The nanobody covers a patch of a bacterial thioredoxin-like fold domain-containing protein where a helix, a strand and neighbouring loops meet, a surface that mixes hydrophobic and charged side chains. All structures and outcomes here are computed predictions, and none comes from an assay.

Target sequence: MKHKVIVRIFALPMVACDPGKTWKAAAEMMARRLKDRYGDAVQVEFVEIFAPESFQYPEILALLQNDQAPPFVTLNGKLIQSGGKLSERAIRTVIEELLTCTNGAKSALETVSLS

Starting nanobody: QVQLVESGGGLVQPGGSLRLSCAASGSILNFLPMGWYRQAPGEQRESVASMTILGTTNYADSVKGRFTISRDNAKNTVALQMNSLKPEDTAVYYCHAYRIDGDDDIQYWGQGTQVTVSS

Folding the sequences together gives this model.
């Protein structure tokens, strides 16, 4: 399948006085719901900012240097959220555009041009 | 704080053209769907053209083929090129952006710019 959507959620490890409430836990719950809905078409990854893995993403570090606040959400590398609350609805909207527009619009154009 | 400011409206003859522009202040431009709505007196505001954050465009049937939405990230603007204008295009045109924050919908509107198509 050529159109796998990779959702990356970048957040700080939020260890608040409110046990059990972390960005990672929220992202994991959302990941399960997205996997249930889209199956293998969607992969969700959580990246803890300032953990070693996060340094693979210099564009995220640049956002922090430009006073943009986490969480950051990218779909296939495209930033769709900076700050605020994680929104499954916002993420699903872009996922469906990526999956539908690539399949539908591209296929329709190719079909018309066969003549 | 995010503000949208429209420009480019005015009076034009049927068959003429106008180009509306919307300048955004703040950090809204890069990842929000944006578009244009219009409202004629006594009517509800209606969507005219929109562009998703991925660049996919949508148009009301009444304007397809005549209007073109475009985005210029370097200038932090979105534009609506309006060709072959008709009297029924007369309305106040509003720039619009939309953000989802958790379960909340946050909408940003410009002040509007008048477009009048008349002999």
């Amino acid at each position: 399948m050529k159109h796998k959507v990779i959702v990356r959620i970048f957040a700080l490890p939020m260890v608040a006085c409110d046990p059990g409430k972390t960005w990672k836990a929220a992202a994991e719950m959302m990941a399960r719901r997205l996997k249930d809905r889209y199956g293998d078409a969607v992969q969700v990854e959580f990246v803890e900012i300032f953990a070693p893995e996060s340094f693979q993403y210099p564009e995220i570090l640049a956002l922090l240097q430009n006073d943009q606040a986490p969480p950051f959400v990218t779909l296939n590398g495209k930033l769709i959220q900076s700050g605020g609350k994680l929104s499954e609805r916002a993420i699903r909207t872009v996922i469906e555009e990526l999956l539908t527009c690539t399949n539908g619009a591209k296929s329709a154009l190719e079909t018309v041009s066969l003549s | 704080q995010v503000q949208l400011v429209e420009s480019g409206g005015g009076l034009v003859q049927p068959g003429g053209s106008l180009r509306l522009s919307c300048a955004a202040s703040g950090s809204i431009l890069n990842f929000l769907p944006m578009g244009w709505y219009r409202q004629a007196p006594g009517e509800q505001r209606e969507s005219v053209a929109s562009m998703t954050i991925l660049g996919t465009t949508n148009y009301a049937d009444s304007v397809k083929g005549r209007f073109t939405i475009s985005r210029d990230n370097a200038k932090n603007t979105v534009a609506l090129q309006m060709n072959s204008l008709k009297p029924e295009d007369t309305a106040v045109y509003y720039c619009h952006a939309y953000r989802i924050d958790g379960d909340d919908d946050i909408q940003y509107w410009g002040q509007g710019t008048q477009v009048t198509v008349s002999s």

Numbering is sequential along each chain and follows no antibody scheme. The target strand spans K78 to S82, the following loop includes K85 and S87, and the helix presents R89, A90, T93, V94, E97 and L98. At the start, the binder's CDR1 lies against the strand, CDR2 reaches from strand to helix, and CDR3 meets the loop and the start of the helix. Each mutant is built on the running best and compared with it, and all substitutions are in the binder.

## Mutant 1

I53->W + D105->Y puts aromatic rings in place of an isoleucine resting on target I80 and an aspartate salt-bridged to target R89. The pair is predicted to be deleterious. No reliable pose emerges, so crowding near I80 and loss of the charge pair are only possible explanations.

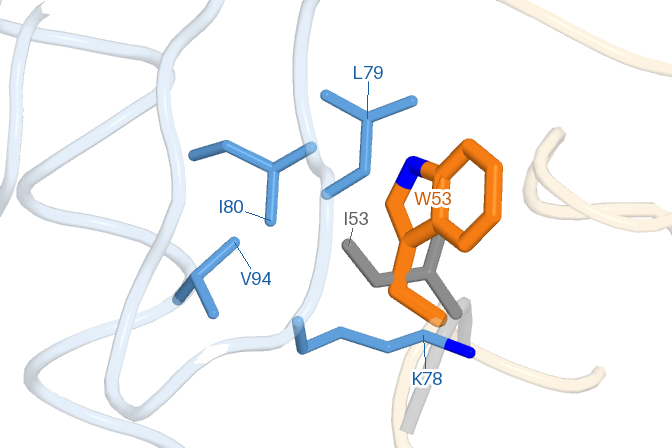
I53->W laid onto the earlier pose, with the old side chain gray, the new one orange, and target K78, L79, I80 and V94 blue. Only one of the repeated predictions is pictured each time, with dashes for its possible hydrogen bonds; some don't hold up in repeat predictions, and the text doesn't count them.

## Mutant 2

T56->N + D101->E alters two hydrogen-bonding residues, T56 at target E97 and D101 at the backbone of target K85. Predicted affinity decreases. The binder cannot be placed with confidence; both side chains stay polar, so their altered reach may be the problem.

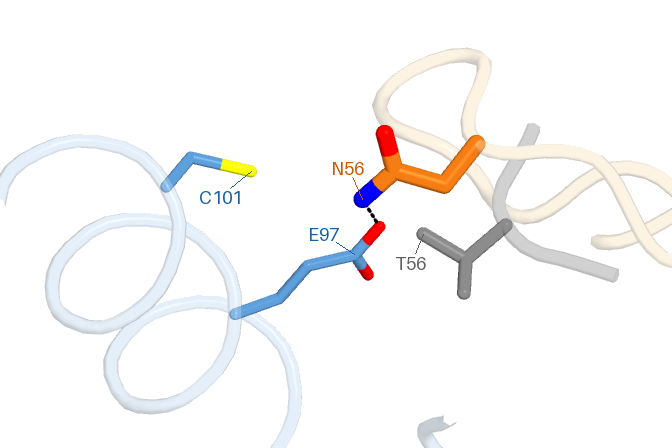
T56->N beside target E97 and C101.

## Mutant 3

In S27->Q + L54->R, the serine only grazes target Q68, while the leucine sits against target V94, E97 and L98. The mutant is predicted to bind far worse, and its pose is uncertain. Forcing a charge against hydrophobic helix residues could be costly, though the two substitutions are not separated.

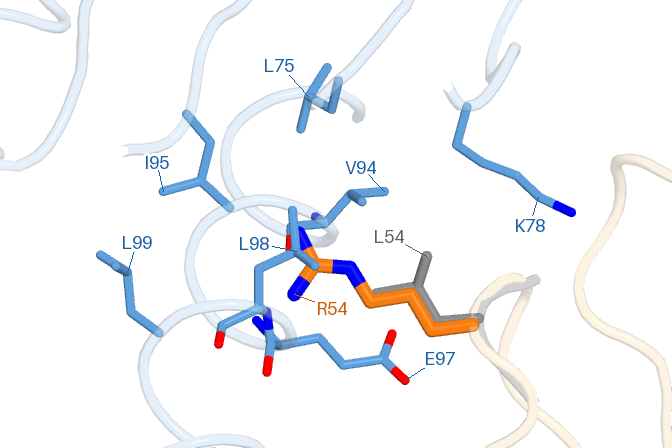
L54->R overlaid on the earlier pose, near target K78, V94, E97 and L98.

## Mutant 4

P33->K replaces a CDR1 proline that has no lasting target contact. It outperforms the starting design in silico and becomes the running best. K33 hydrogen-bonds to the backbone of target L109, and the pose shifts: binder L29 takes over from F31 on target L79, and binder N30 packs against target S82 and bonds to its backbone. The gain may come from releasing the proline's constraint and reseating CDR1, more than from the lysine's own bond.

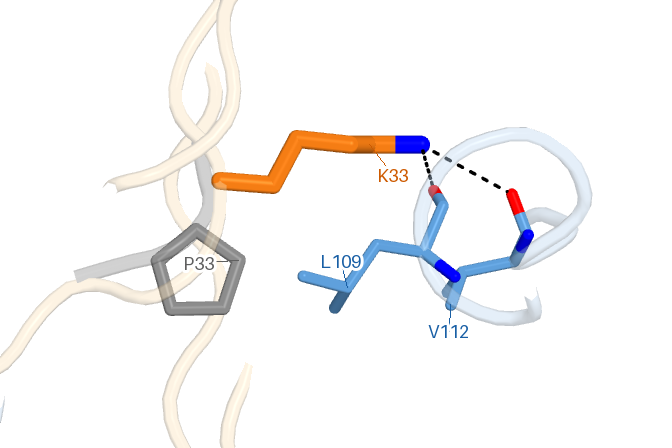
P33->K with target L109 and V112.

## Mutant 5

Q107->H changes a CDR3 residue that brushes the target's C-terminal S113, L114 and S115. The substitution is predicted to be neutral and is not kept. H107 finds no steady partner, and binder L32, K33 and Y37 lose their contacts with target L109 and L114, suggesting that this tail contributes little.

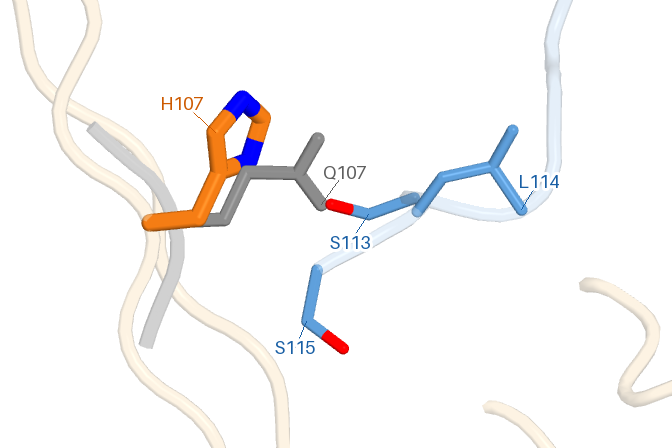
Q107->H near target S113, L114 and S115.

## Mutant 6

L32->I + D105->W reshapes a leucine lying on target A90 and L109 and removes the acidic partner of target R89. Predicted affinity decreases sharply. There is no dependable pose to inspect, but tryptophan cannot form the salt bridge, and isoleucine's branching may also fit poorly.

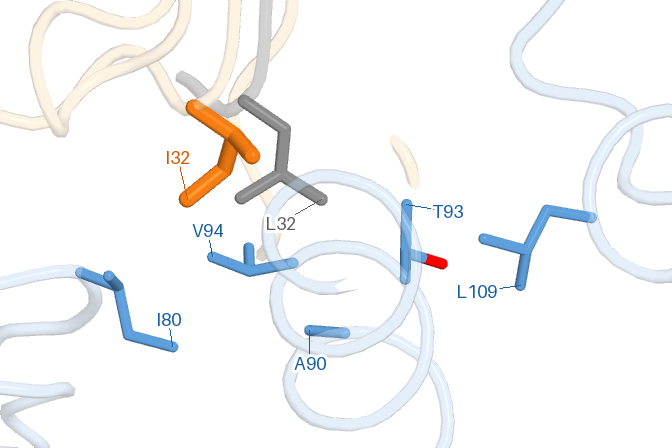
L32->I among target I80, A90, T93, V94 and L109.

## Mutant 7

L54->Y enlarges the CDR2 leucine that contacts target V94, E97 and L98. This is expected to reduce affinity greatly. Y54 hydrogen-bonds to the backbone of target L75 and lies against K78, V94 and L98, but no longer E97. Elsewhere, binder L32 reaches target V94 and new tail contacts form, while binder N30 stops packing against target S82. Leucine's shape probably suits the helix in a way that added contacts cannot replace.

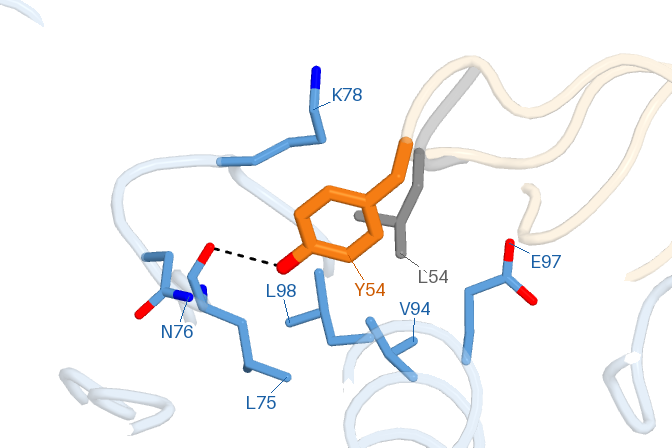
L54->Y with target L75, K78, V94, E97 and L98.

## Mutant 8

L29->E + D103->Q affects a leucine touching target Q68 and L79 and an aspartate whose backbone bonds to target R89. The mutant underperforms in silico. Q103 keeps the backbone bond, whereas E29 hardly reaches L79. Lost CDR1 packing could be responsible, as could removing a negative charge near R89.

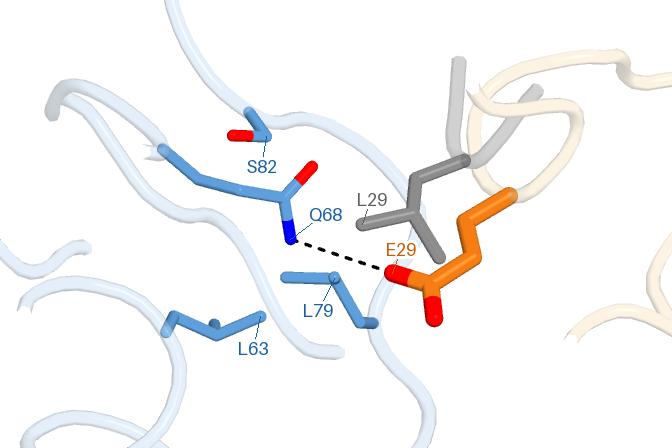
L29->E near target L63, Q68, L79 and S82.

## Mutant 9

T52->Y + I100->Y introduces two tyrosines. T52 hydrogen-bonds to target E97 and also touches target L109, and I100 rests on target R89 and A90. The result is predicted to bind worse. Both rings still contact the helix, but position 52 loses its hydrogen bond and tail contacts fall away. New backbone bonds from binder L54 and T56 to E97 apparently do not compensate.

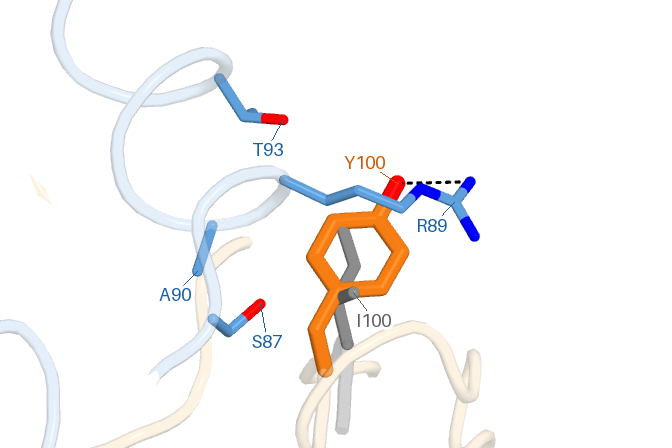
I100->Y against target S87, R89, A90 and T93.

## Mutant 10

G55->E + T56->N changes a glycine with no stable contact and a threonine bonded to target E97. Predicted affinity is essentially unchanged, so the running best stands. E55 forms a salt bridge with target K78, and N56 preserves the E97 bond. The bridge may be worth little, or may offset a cost such as binder N30's lost packing against target S82.

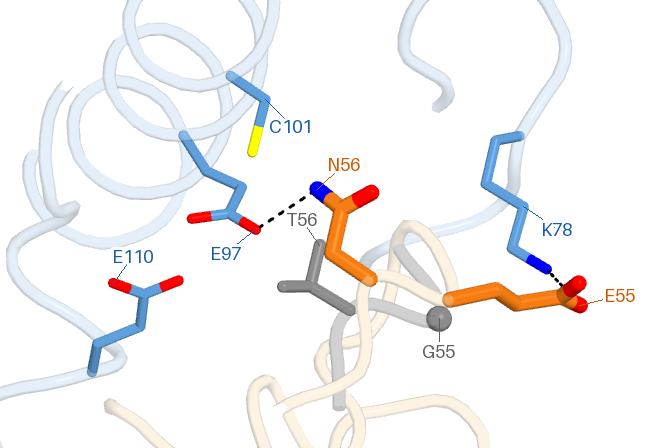
G55->E + T56->N with target K78, E97, C101 and E110.

## Mutant 11

G102->P stiffens CDR3 at a glycine whose backbone hydrogen-bonds to target S87. It is predicted to be strongly deleterious. P102 leans on target K85 and S87 without that bond, and the backbone bond to target R89 passes from binder D103 to D101. Proline lacks an amide hydrogen and restricts backbone angles, either of which could disturb this loop.

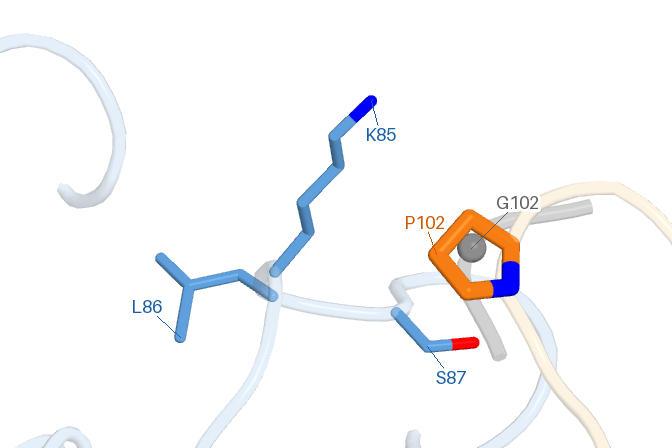
G102->P beside target K85, L86 and S87.

## Mutant 12

L32->G removes the side chain that meets target A90 and L109. The mutant underperforms the running best in silico. G32 makes no persistent contact, and binder Y37 leaves target L114. Lost hydrophobic packing and a looser CDR1 are plausible causes.

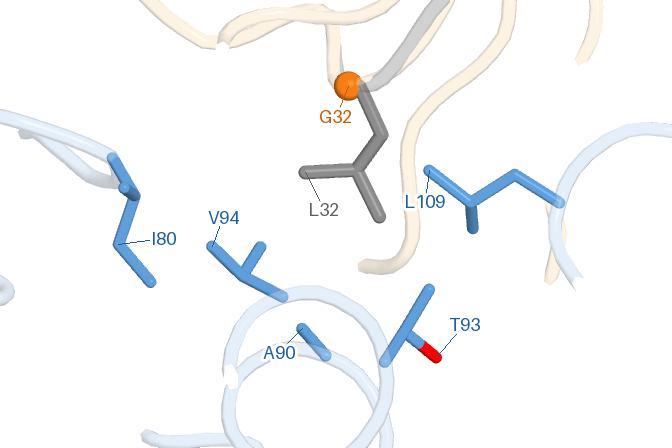
L32->G near target I80, A90, T93, V94 and L109.

## Mutant 13

I100->F + D101->G replaces the isoleucine on target R89 and A90 and an aspartate that now only skims target K85. A large decrease in affinity is predicted. No trustworthy pose is available to explain it, though a bulky ring next to a flexible glycine might unsettle CDR3.

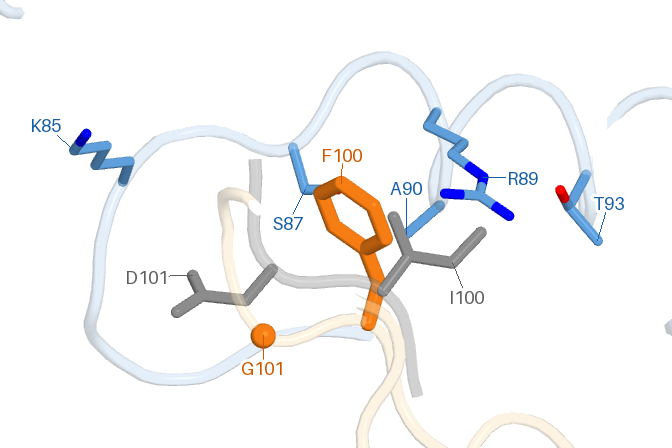
I100->F + D101->G with target K85, S87, R89, A90 and T93.

## Mutant 14

L54->P + I100->L alters two helix contacts, L54 on target V94, E97 and L98, and I100 on target R89 and A90. The pair underperforms by a wide margin in silico. L100 keeps the same partners, but P54 touches only target K78 and L98, and binder T52 no longer packs against E97. Poorer coverage of the helix by CDR2 is a likely factor, although L100 may contribute.

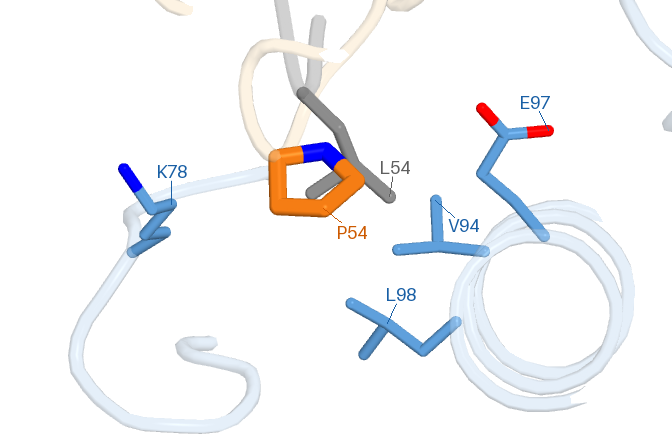
L54->P facing target K78, V94, E97 and L98.

## Mutant 15

S27->D + K33->R changes the serine in glancing contact with target Q68 and the lysine bonded to the backbone of target L109. The combination is predicted to be neutral and is not carried forward. Neither new residue holds a contact, and packing against target S82, L109 and L114 is lost, so the lysine's bond again looks dispensable.

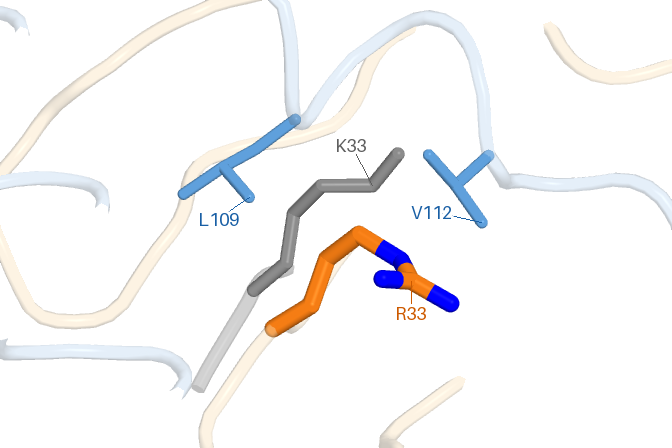
K33->R near target L109 and V112.

## Mutant 16

S27->H + Q107->D replaces two peripheral residues, lightly touching target Q68 and target S113 to S115 respectively. The pair is predicted to be beneficial and joins K33 in the running best. H27 hydrogen-bonds to Q68, while D107 has no steady partner. Binder L32 and K33 leave target L109, and N30 loses its packing against target S82. Histidine's longer reach may explain the gain, but the aspartate's share is unknown.

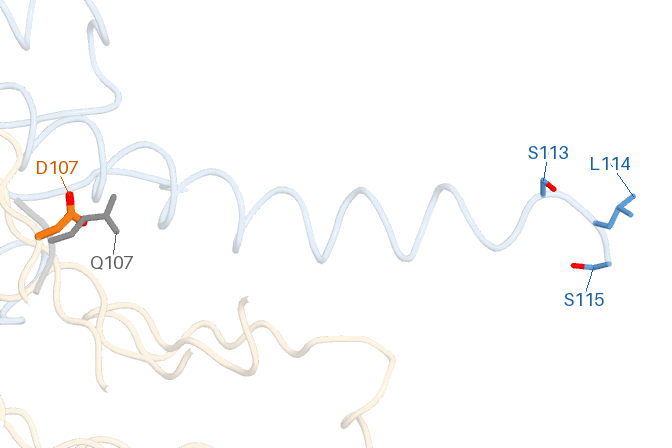
Q107->D beside target S113, L114 and S115.

## Mutant 17

In L29->I + N30->Q, the old leucine now lies against target Q68 and the asparagine against target I80 and Q81. These substitutions are expected to reduce affinity. I29 loses steady contact and Q30 merely grazes target L79. The pose shifts, bringing binder F31 onto the strand and taking binder L32 off target A90, which suggests that the new shapes do not fit the previous CDR1 arrangement.

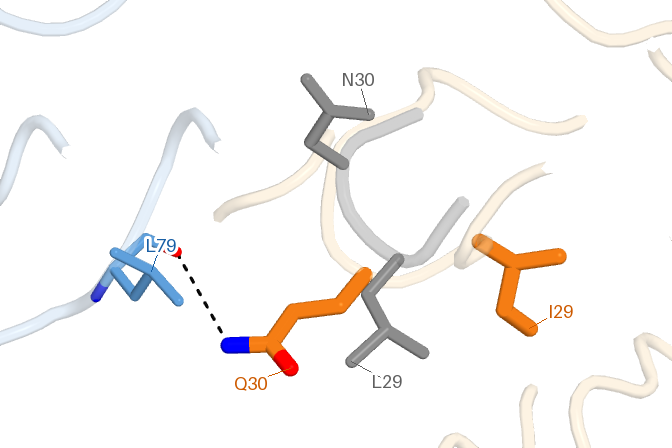
L29->I + N30->Q near target L79, with the old binder laid onto the new pose.

## Mutant 18

L29->H + N30->A changes the same two residues, which contact target Q68 and target I80 and Q81 respectively. Predicted affinity increases, and both substitutions are kept. H29 hydrogen-bonds to the backbone of target S82, and A30 sits against target L79, I80 and Q81. A small side chain may let CDR1 settle close to the strand while histidine satisfies a backbone polar group, though neither is tested alone.

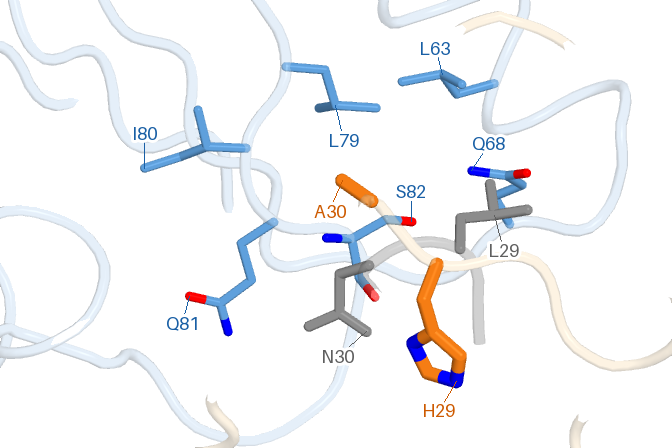
L29->H + N30->A with target Q68, L79, I80, Q81 and S82.

## Mutant 19

T57->R places a long, charged side chain at a CDR2 position with no regular target contact. The mutant is predicted to bind about as well as the running best and is not adopted. R57 also finds no partner, which probably explains the lack of effect.

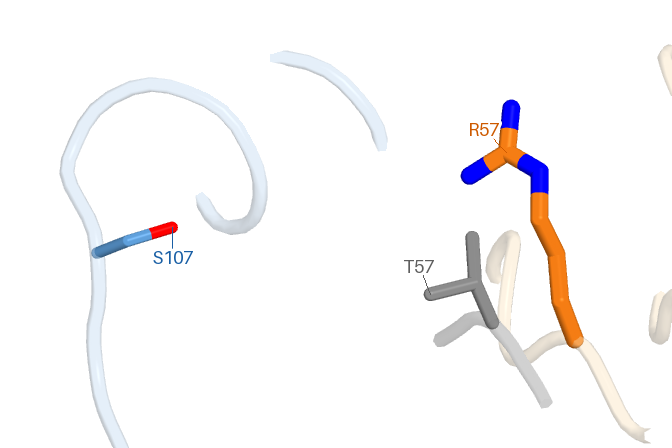
T57->R near target S107.

## The final design

Mutant 18 is the overall best, carrying S27->H + L29->H + N30->A + P33->K + Q107->D. It is predicted to bind far better than the starting nanobody, and its interface is modelled with confidence.

Final sequence: QVQLVESGGGLVQPGGSLRLSCAASGHIHAFLKMGWYRQAPGEQRESVASMTILGTTNYADSVKGRFTISRDNAKNTVALQMNSLKPEDTAVYYCHAYRIDGDDDIDYWGQGTQVTVSS

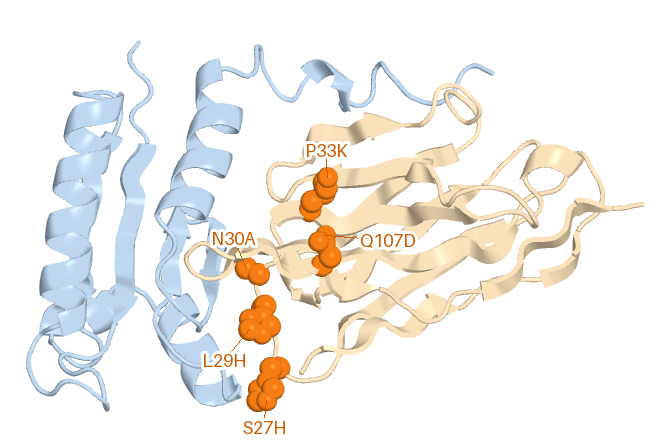
The final complex, with the target pale blue, the binder pale orange, and side chains that differ from the start as orange spheres.

## What this target wants from a binder

On the target helix, the predictions favor aliphatic binder residues of moderate size: L54 against V94, E97 and L98, I100 against R89 and A90, and L32 against A90. They also favor small hydrogen-bond donors for target E97, supplied by binder T52 and T56. Asparagine at 56 keeps that bond when paired with E55.

Around target K85, S87 and R89, the favored CDR3 keeps G102 and the hydrogen bonds of positions 101 to 103, with acidic D105 opposite R89. Both mutants with an aromatic residue at 105 fare worse, though each carries a second substitution.

Along the target strand, binder I53 stays on I80, and CDR1 offers the most room for improvement, since every predicted gain includes a change there. The preferred combination has histidines at 27 and 29, bonding to target Q68 and the S82 backbone, a small alanine at 30, and lysine in place of proline at 33.

The predictions argue against tyrosine at binder position 54, proline at 102 and glycine at 32, each tested alone. Paired substitutions add caution about arginine or proline at 54 and aromatic rings at 52, 53 and 100. Contacts with the target's C-terminal tail and an extra salt bridge to target K78 bring no consistent predicted benefit.